The binder covered a stretch of β-sheet and its neighbouring loops on the target, a GNAT-family acetyltransferase from Barrientosiimonas. The third strand of this 84-residue minibinder paired with a target strand, while its second and third helices met the surface alongside. All structures and binding effects described here were computed, not measured.

Target sequence: MLTTPRLRLLPTMTGRPGVGRWLAHDDRGPVATWALAWPSRIDQGRAGVEAQLTCEVEGRCRLEGLASEGAEAVLAYAFATRRLLRVFAETPADDDAARGLAERLGMRYVRAFHLCRPVEDDADPCTVEYAMTYAEWHLGARPPAAQTG

Starting binder sequence: MKIYTEKELEKAIEEFFKRYFKKRGLDYELKFIDNGGEPEFELKVSEKGKIKYFLEYPLYNIELHLELRNISLEELLELQVAYI

Predicted structure:
């Protein structure tokens, strides 16, 4: 179990190979699910060394900064406990909320990519990748409540 | 692990994509952009006048990715365009 000032992140079952999946609760109930999964595509990275961070947000998690609080705890687990070297996230280029969260977490832009645009043009936005390395996480201030080691 | 200067890296990227797309009969446009001191490359690939693929990739990531994945530059670049 991971903990933050407002959240308890309970391990849950995952269908994807990876580090883990957590259902996050505050004092009012479930707010989000985070996961760290091994890369599933040949272009993403090296399993065992790099993991994909995903988040599925319940309706109210976007309030009060809970998304960043939970993500910081999962990042701290990835780097401090599991000793990963890179965590990455993929989001549609037009998802400003997801991109803003990645930037607030201190993740850096890695690439934008997209196969040929559909006939309808821009119906499918580019994918952007953000990532954080162990070195970048270690140099940045770690949230004290999220540290486990 | 091979370390590249920026000039060596740009030359190697240019030579790789020239060979890669010539072999496949695809047109491409490759640009090296100095984004405020953060150099990157931009790749657009087309077939019969239609854009098929877009990639924007900061150069600073490359050395890190080669080390983390224990692969060559050519392998890294090939993986980025494997969708085409």
């Amino acid at each position: 179990m991971l903990t933050t000032p407002r959240l308890r992140l309970l391990p849950t079952m995952t269908g994807r190979p990876g580090v883990g999946r957590w259902l996050a609760h505050d004092d009012r109930g479930p707010v989000a699910t985070w996961a760290l999964a091994w890369p599933s595509r040949i272009d993403q990275g090296r399993a065992g060394v790099e993991a994909q961070l995903t988040c599925e947000v319940e309706g109210r998690c976007r309030l009060e900064g809970l998304a960043s609080e939970g993500a910081e705890a999962v990042l701290a687990y990835a780097f401090a406990t599991r000793r990963l070297l890179r965590v990455f996230a993929e989001t549609p280029a037009d998802d400003d909320a997801a991109r803003g969260l990645a930037e607030r977490l201190g993740m850096r832009y890695v690439r934008a990519f997209h196969l040929c645009r559909p006939v309808e043009d821009d119906a499918d936005p580019c994918t952007v990748e953000y990532a954080m390395t162990y070195a970048e996480w270690h140099l940045g201030a770690r949230p004290p409540a999220a540290q486990t080691g | 692990m091979k370390i590249y200067t920026e000039k060596e890296l740009e030359k190697a990227i240019e030579e790789f994509f020239k060979r890669y797309f010539k072999k496949r009969g695809l047109d491409y446009e490759l640009k090296f952009i100095d984004n405020g001191g953060e150099p990157e490359f931009e790749l657009k690939v087309s077939e019969k006048g239609k854009i098929k693929y877009f990639l924007e990739y900061p150069l600073y990531n490359i050395e890190l990715h080669l080390e983390l994945r224990n692969i060559s530059l050519e392998e890294l670049l090939e993986l980025q365009v494997a969708y085409i």

Each variant carried mutations in the running best binder, initially the starting design. The first was Glu56Ala + Leu68Met + Leu79Ile. Glu56 had hydrogen-bonded to target Tyr109 and Ala112, Leu68 had met target Arg46, Leu85 and Arg86, and Leu79 had rested on target Ile42. The predicted effect was strongly negative. No reliable complex emerged, and the responsible mutation could not be singled out.

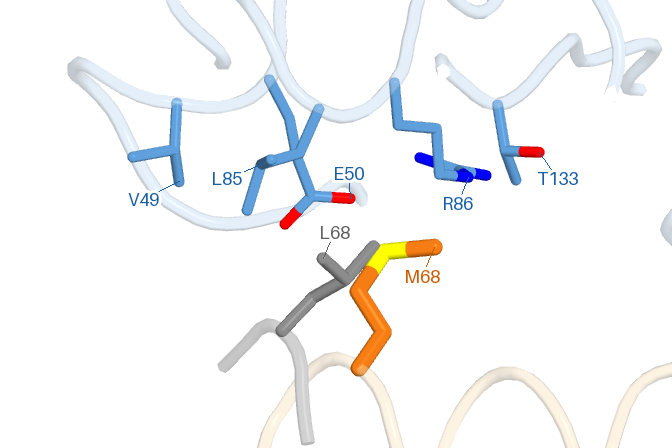
Leu68Met, with the old side chain gray, the new one orange, and target residues including Leu85 and Arg86 blue. In every panel, a dashed line is a polar contact in that particular model; the text follows the consensus of the predictions, so the two can differ.

Leu68Trp enlarged the leucine that lay against target Leu85 and Arg86 and bonded through its backbone to target Arg46. Its predicted effect was negative. Tryptophan retained only Arg86, and binder Leu64 and Arg69 lost their packing against target Thr133 and Gly45, suggesting that the bulky ring displaced the helix.

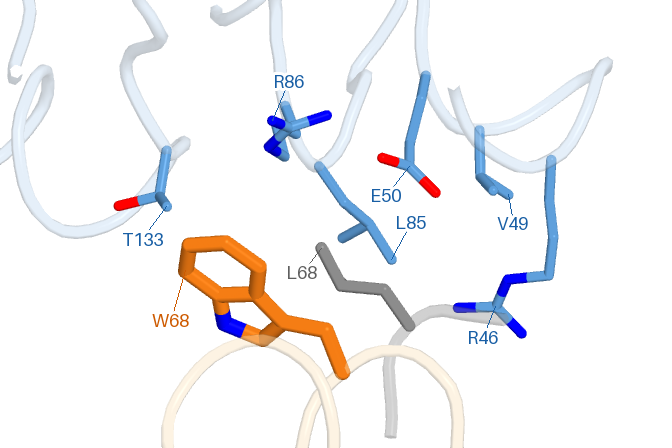
Leu68Trp among target Arg46, Leu85 and Arg86.

In Leu55Ala + Tyr57Val + Asn61Phe, the original leucine and tyrosine had both touched target Arg111, and the asparagine had bonded to the backbone of target Val110. The predicted effect was sharply negative. The binder could not be placed with confidence, perhaps because packing and hydrogen bonding were removed together.

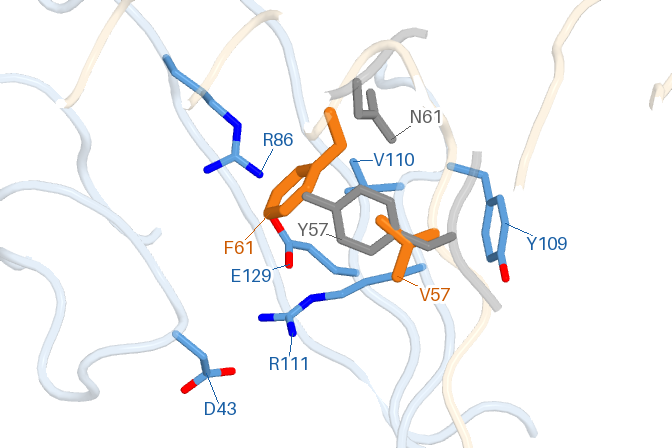
Asn61Phe and Tyr57Val near target Val110 and Arg111.

Leu55Ile changed only the shape of a side chain resting on target Arg111. It had a large negative predicted effect, leaving no dependable binding mode. Branching next to the backbone may have fitted poorly here.

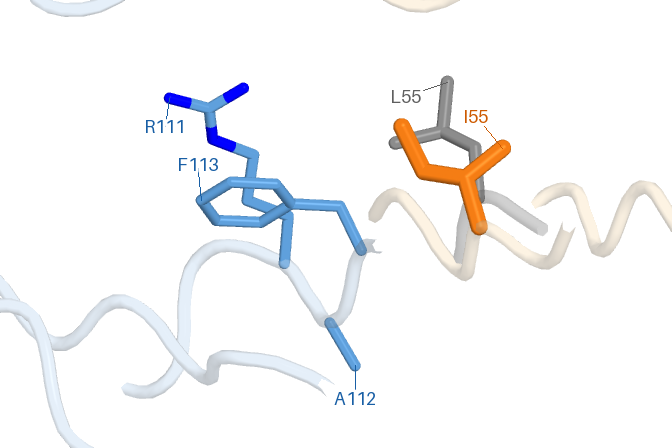
Leu55Ile beside target Arg111, Ala112 and Phe113.

Next came Lys52Ile + Tyr60Pro + Asn61Ala. Lys52 had grazed target Leu115 and Cys116, Tyr60 had engaged target Arg108 and Tyr109, and Asn61 had bonded to target Val110. The predicted effect was roughly neutral, and the variant was not kept. Ile52 gained a backbone hydrogen bond with target Cys116, while Pro60 lacked steady contact and Ala61 only brushed target Val110. Gain and losses may have cancelled.

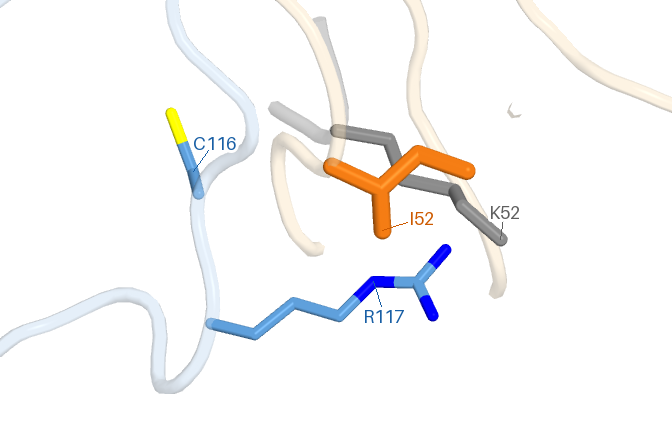
Lys52Ile beside target Cys116 and Arg117.

Lys52Ile + Leu55Asp + Leu68Ser replaced the same lysine, along with the leucines against target Arg111 and against target Leu85 and Arg86. The predicted effect was strongly negative, with no credible complex. Exchanging hydrophobic side chains for small polar ones was a plausible cause.

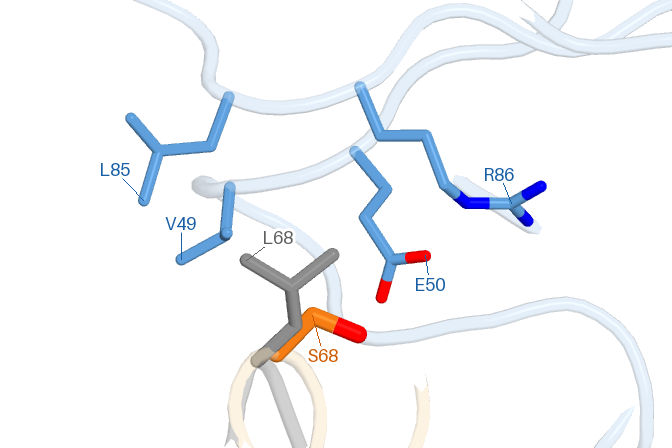
Leu68Ser, overlaid on the earlier pose, near target Leu85 and Arg86.

Arg69Lys altered an arginine that formed a salt bridge with target Glu50, bonded to the backbone of target Gln44 and touched target Gly45. Here the predicted effect was negative. Lysine kept the salt bridge but not the loop contacts, and binder Leu68 lost its bond to target Arg46. Charge alone apparently could not replace arginine's broad hydrogen-bonding group.

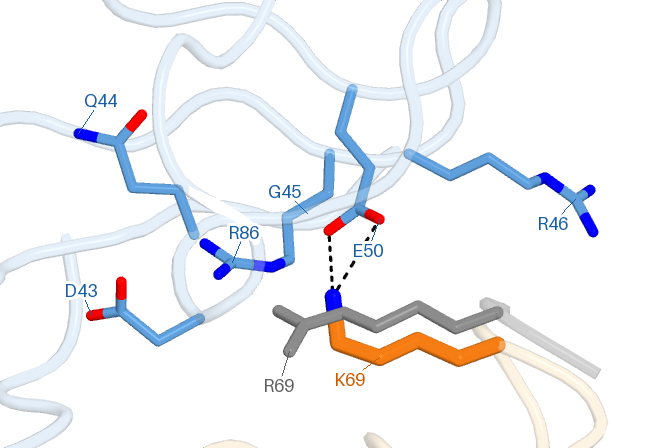
Arg69Lys with target Gln44, Gly45 and Glu50.

Tyr53Val removed a ring that lay against target His114. The predicted effect was heavily negative, and the binder's placement became uncertain. Valine was probably too short to cover that surface.

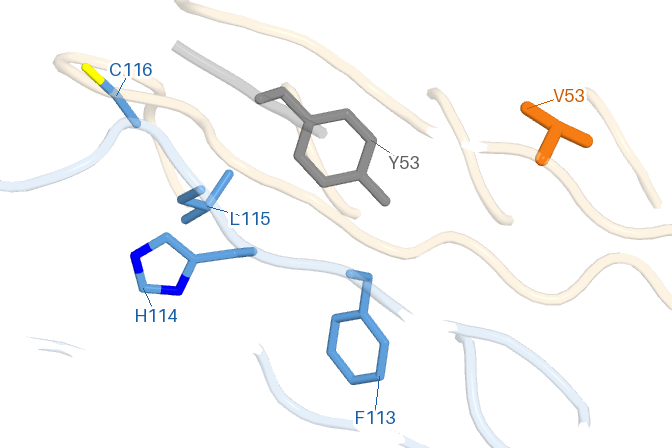
Tyr53Val, overlaid on the earlier pose, near target Phe113, His114 and Leu115.

Tyr57Trp widened a ring touching target Arg111, and the predicted effect was negative. Tryptophan preserved that contact, but binder Pro58 and Arg69 no longer packed against target Val110 and Gly45, as though the larger ring had shifted the interface.

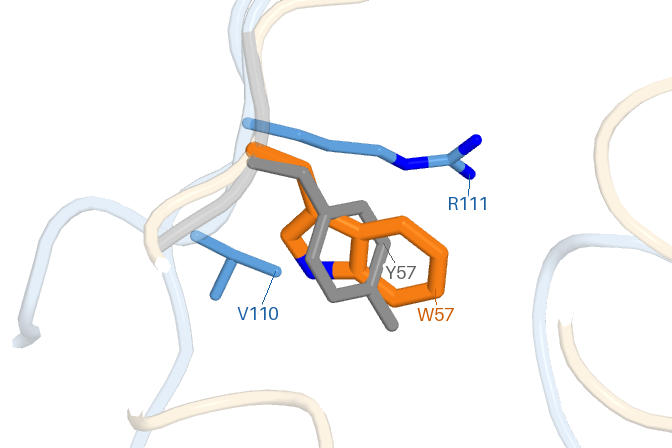
Tyr57Trp beside target Val110 and Arg111.

Leu64Phe replaced the leucine against target Thr133. The predicted effect was negative, although phenylalanine still reached Thr133 and binder Tyr53 gained contact with target Phe113. The contacts did not explain the result.

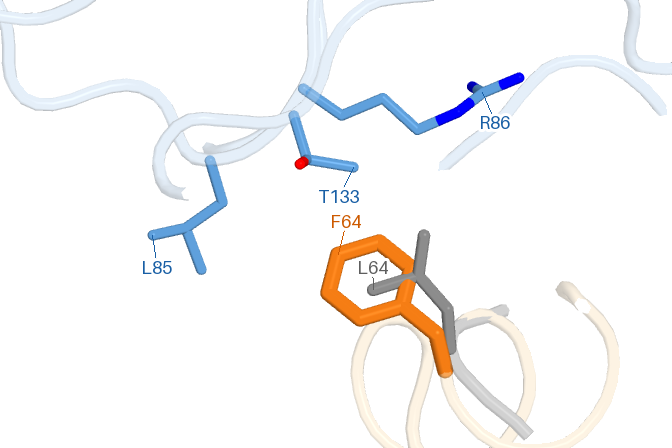
Leu64Phe near target Leu85, Arg86 and Thr133.

Arg69Glu reversed the charge of a residue paired with target Glu50 but also close to target Arg86. A strongly negative predicted effect followed, without a trustworthy pose. Repulsion from Glu50 and loss of the loop hydrogen bond likely outweighed any attraction to Arg86.

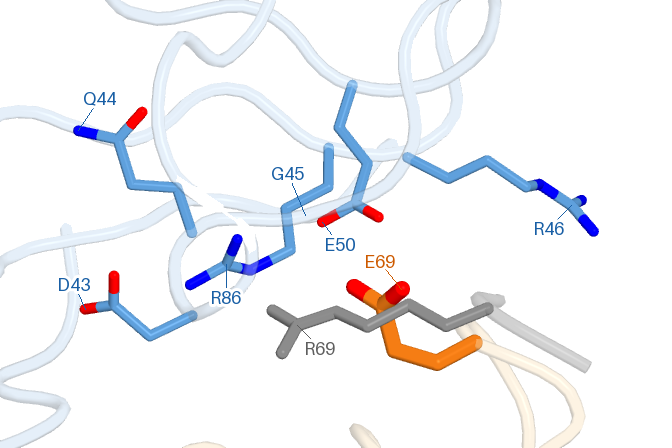
Arg69Glu with target Gln44, Glu50 and Arg86.

Ile51Lys put a charge where isoleucine had only skimmed target Cys116 and Arg117. The predicted effect was strongly positive, and this variant became the running best. Lysine made no persistent target contact, so the contacts left the gain unexplained; it may simply have suited an exposed position better.

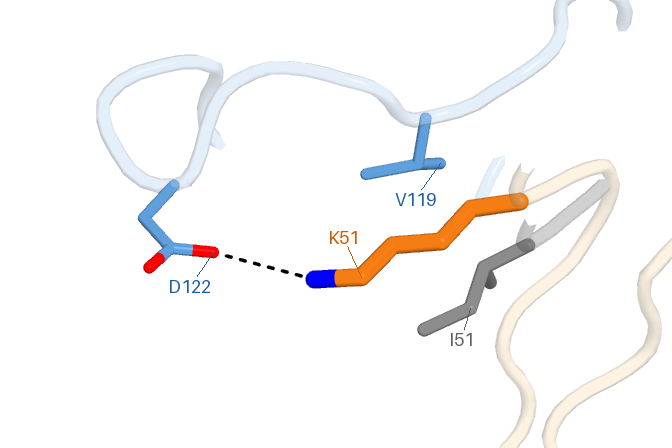
Ile51Lys with target Val119 and Asp122.

On that background, Leu55Phe enlarged the leucine against target Arg111. Its predicted effect was strongly negative. Phenylalanine reached target Phe113 as well as Arg111, and binder Gln80 gained a bond to target Asp43, but binder Tyr60 lost its bond to target Tyr109. Together with Leu55Ile, this suggested a need for leucine's particular shape.

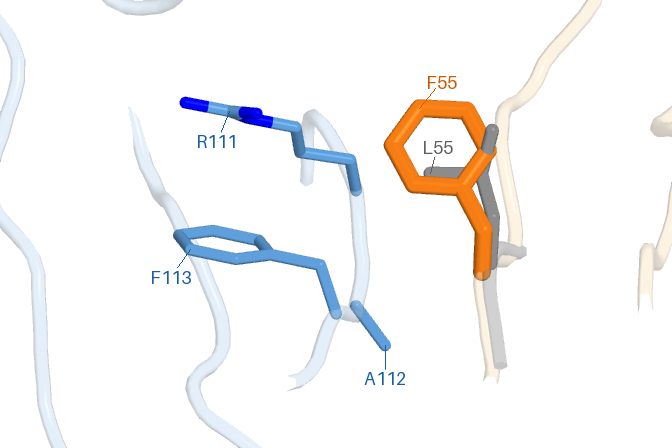
Leu55Phe beside target Arg111 and Phe113.

Leu79His exchanged the leucine resting on target Ile42 for a polar ring. The predicted effect was positive, and His79 joined Lys51 in the running best. Histidine kept the same contact, and its polarity may have suited a loop that also carried target Asp43.

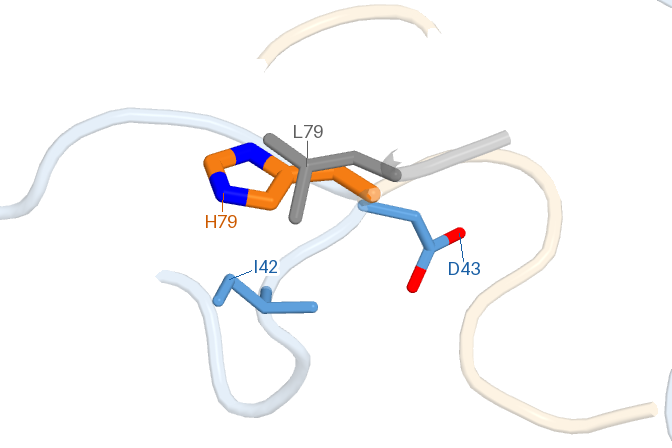
Leu79His beside target Ile42 and Asp43.

Lys52Ile + Pro58Met + Leu64Gln replaced a lysine lacking stable contact, a proline against target Tyr109 and Val110, and the leucine against target Thr133. The predicted effect was positive, and all three were carried forward. Ile52 touched target Arg117 and formed a backbone hydrogen bond with target Cys116. Met58 kept proline's contacts and added a backbone bond with target Val110, while Gln64 stayed against Thr133. Binder His65 also engaged target Arg86, though binder Leu55 lost its packing against target Arg111. Unlike proline, methionine has a backbone NH to donate, so longer strand pairing was a plausible reason, but no mutation was tested alone.

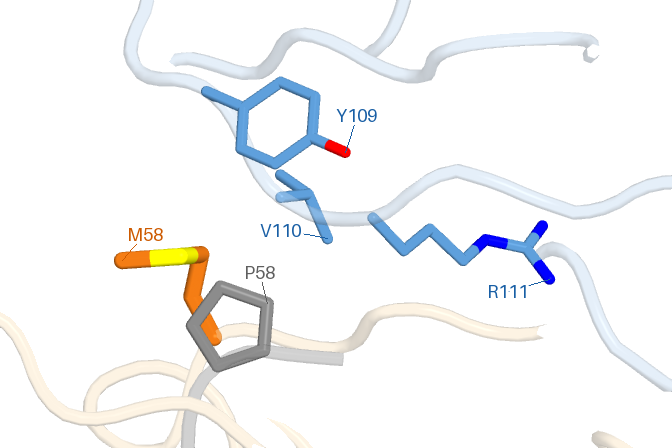
Pro58Met along target Tyr109, Val110 and Arg111.

In Tyr53Leu + Met58Gln + Tyr60Phe, Tyr53 had by then covered target Phe113, His114 and Leu115, Met58 had covered target Tyr109 and Val110, and Tyr60 had met target Arg108 and Tyr109. The predicted effect was negative. Leu53 scarcely reached His114, Gln58 kept its backbone bond but lost packing against Val110, and Phe60, lacking a hydroxyl, lost the bond to Tyr109. Any of these losses could have contributed.

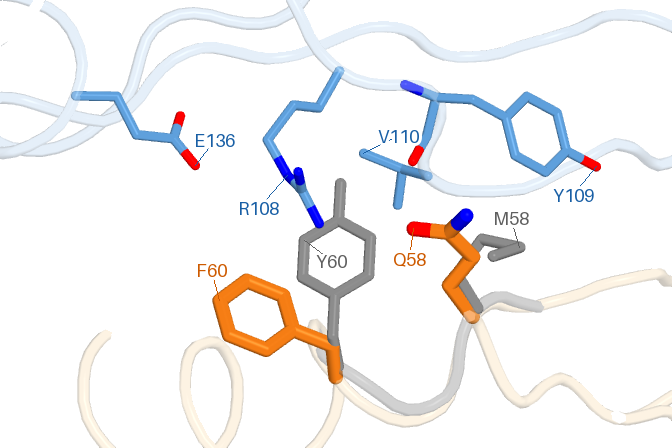
Met58Gln and Tyr60Phe near target Arg108, Tyr109 and Val110.

Ile84Val shortened the binder's terminal residue, which had lightly touched target Leu115 and Arg117. The predicted effect was negligible, and the running best stood. Valine only grazed Arg117, and binder Tyr83 lost a hydrogen bond to target Ile42. Position 84 seemed too peripheral for so small a change to matter.

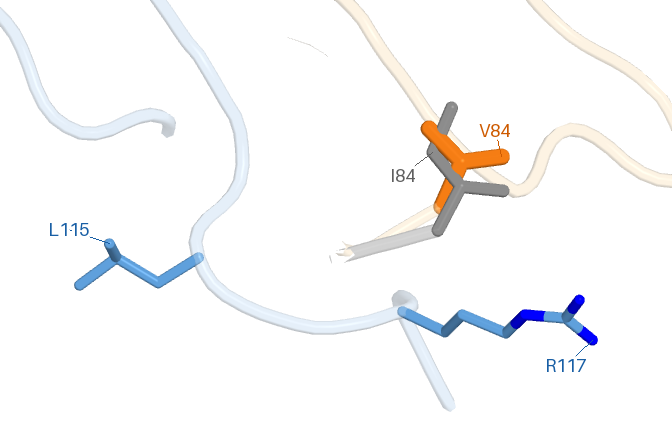
Ile84Val near target Leu115 and Arg117.

The best design overall carried Ile51Lys + Lys52Ile + Pro58Met + Leu64Gln + Leu79His. Relative to the start, the predicted effect was strongly positive, and the interface was modelled with confidence.

Final binder sequence: MKIYTEKELEKAIEEFFKRYFKKRGLDYELKFIDNGGEPEFELKVSEKGKKIYFLEYMLYNIEQHLELRNISLEELLEHQVAYI

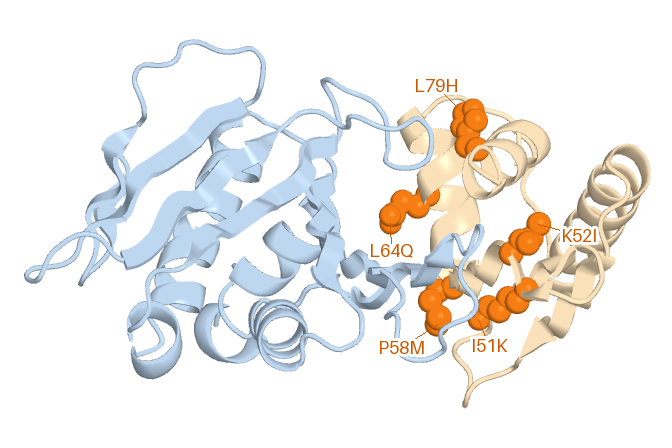
The final complex, with the target pale blue, the binder pale orange and the mutated side chains as orange spheres.

Against this target, the predictions favored a binder strand whose backbone at positions 52, 54, 56 and 58 paired with target Cys116, His114, Ala112 and Val110. Along that strand they preferred lysine to isoleucine at 51, with tyrosine at 53 and 57 and leucine at 55. In the binder's helices they favored Leu68 against target Leu85 and Arg86, Arg69 linking target Glu50 to the backbone of target Gln44, and His79 against target Ile42. Binder Ile52, Met58 and Gln64 were supported only as a group. The changes to avoid were larger aromatic side chains at 55, 57, 64 and 68, valine at 53, isoleucine at 55, and lysine or especially glutamate at 69.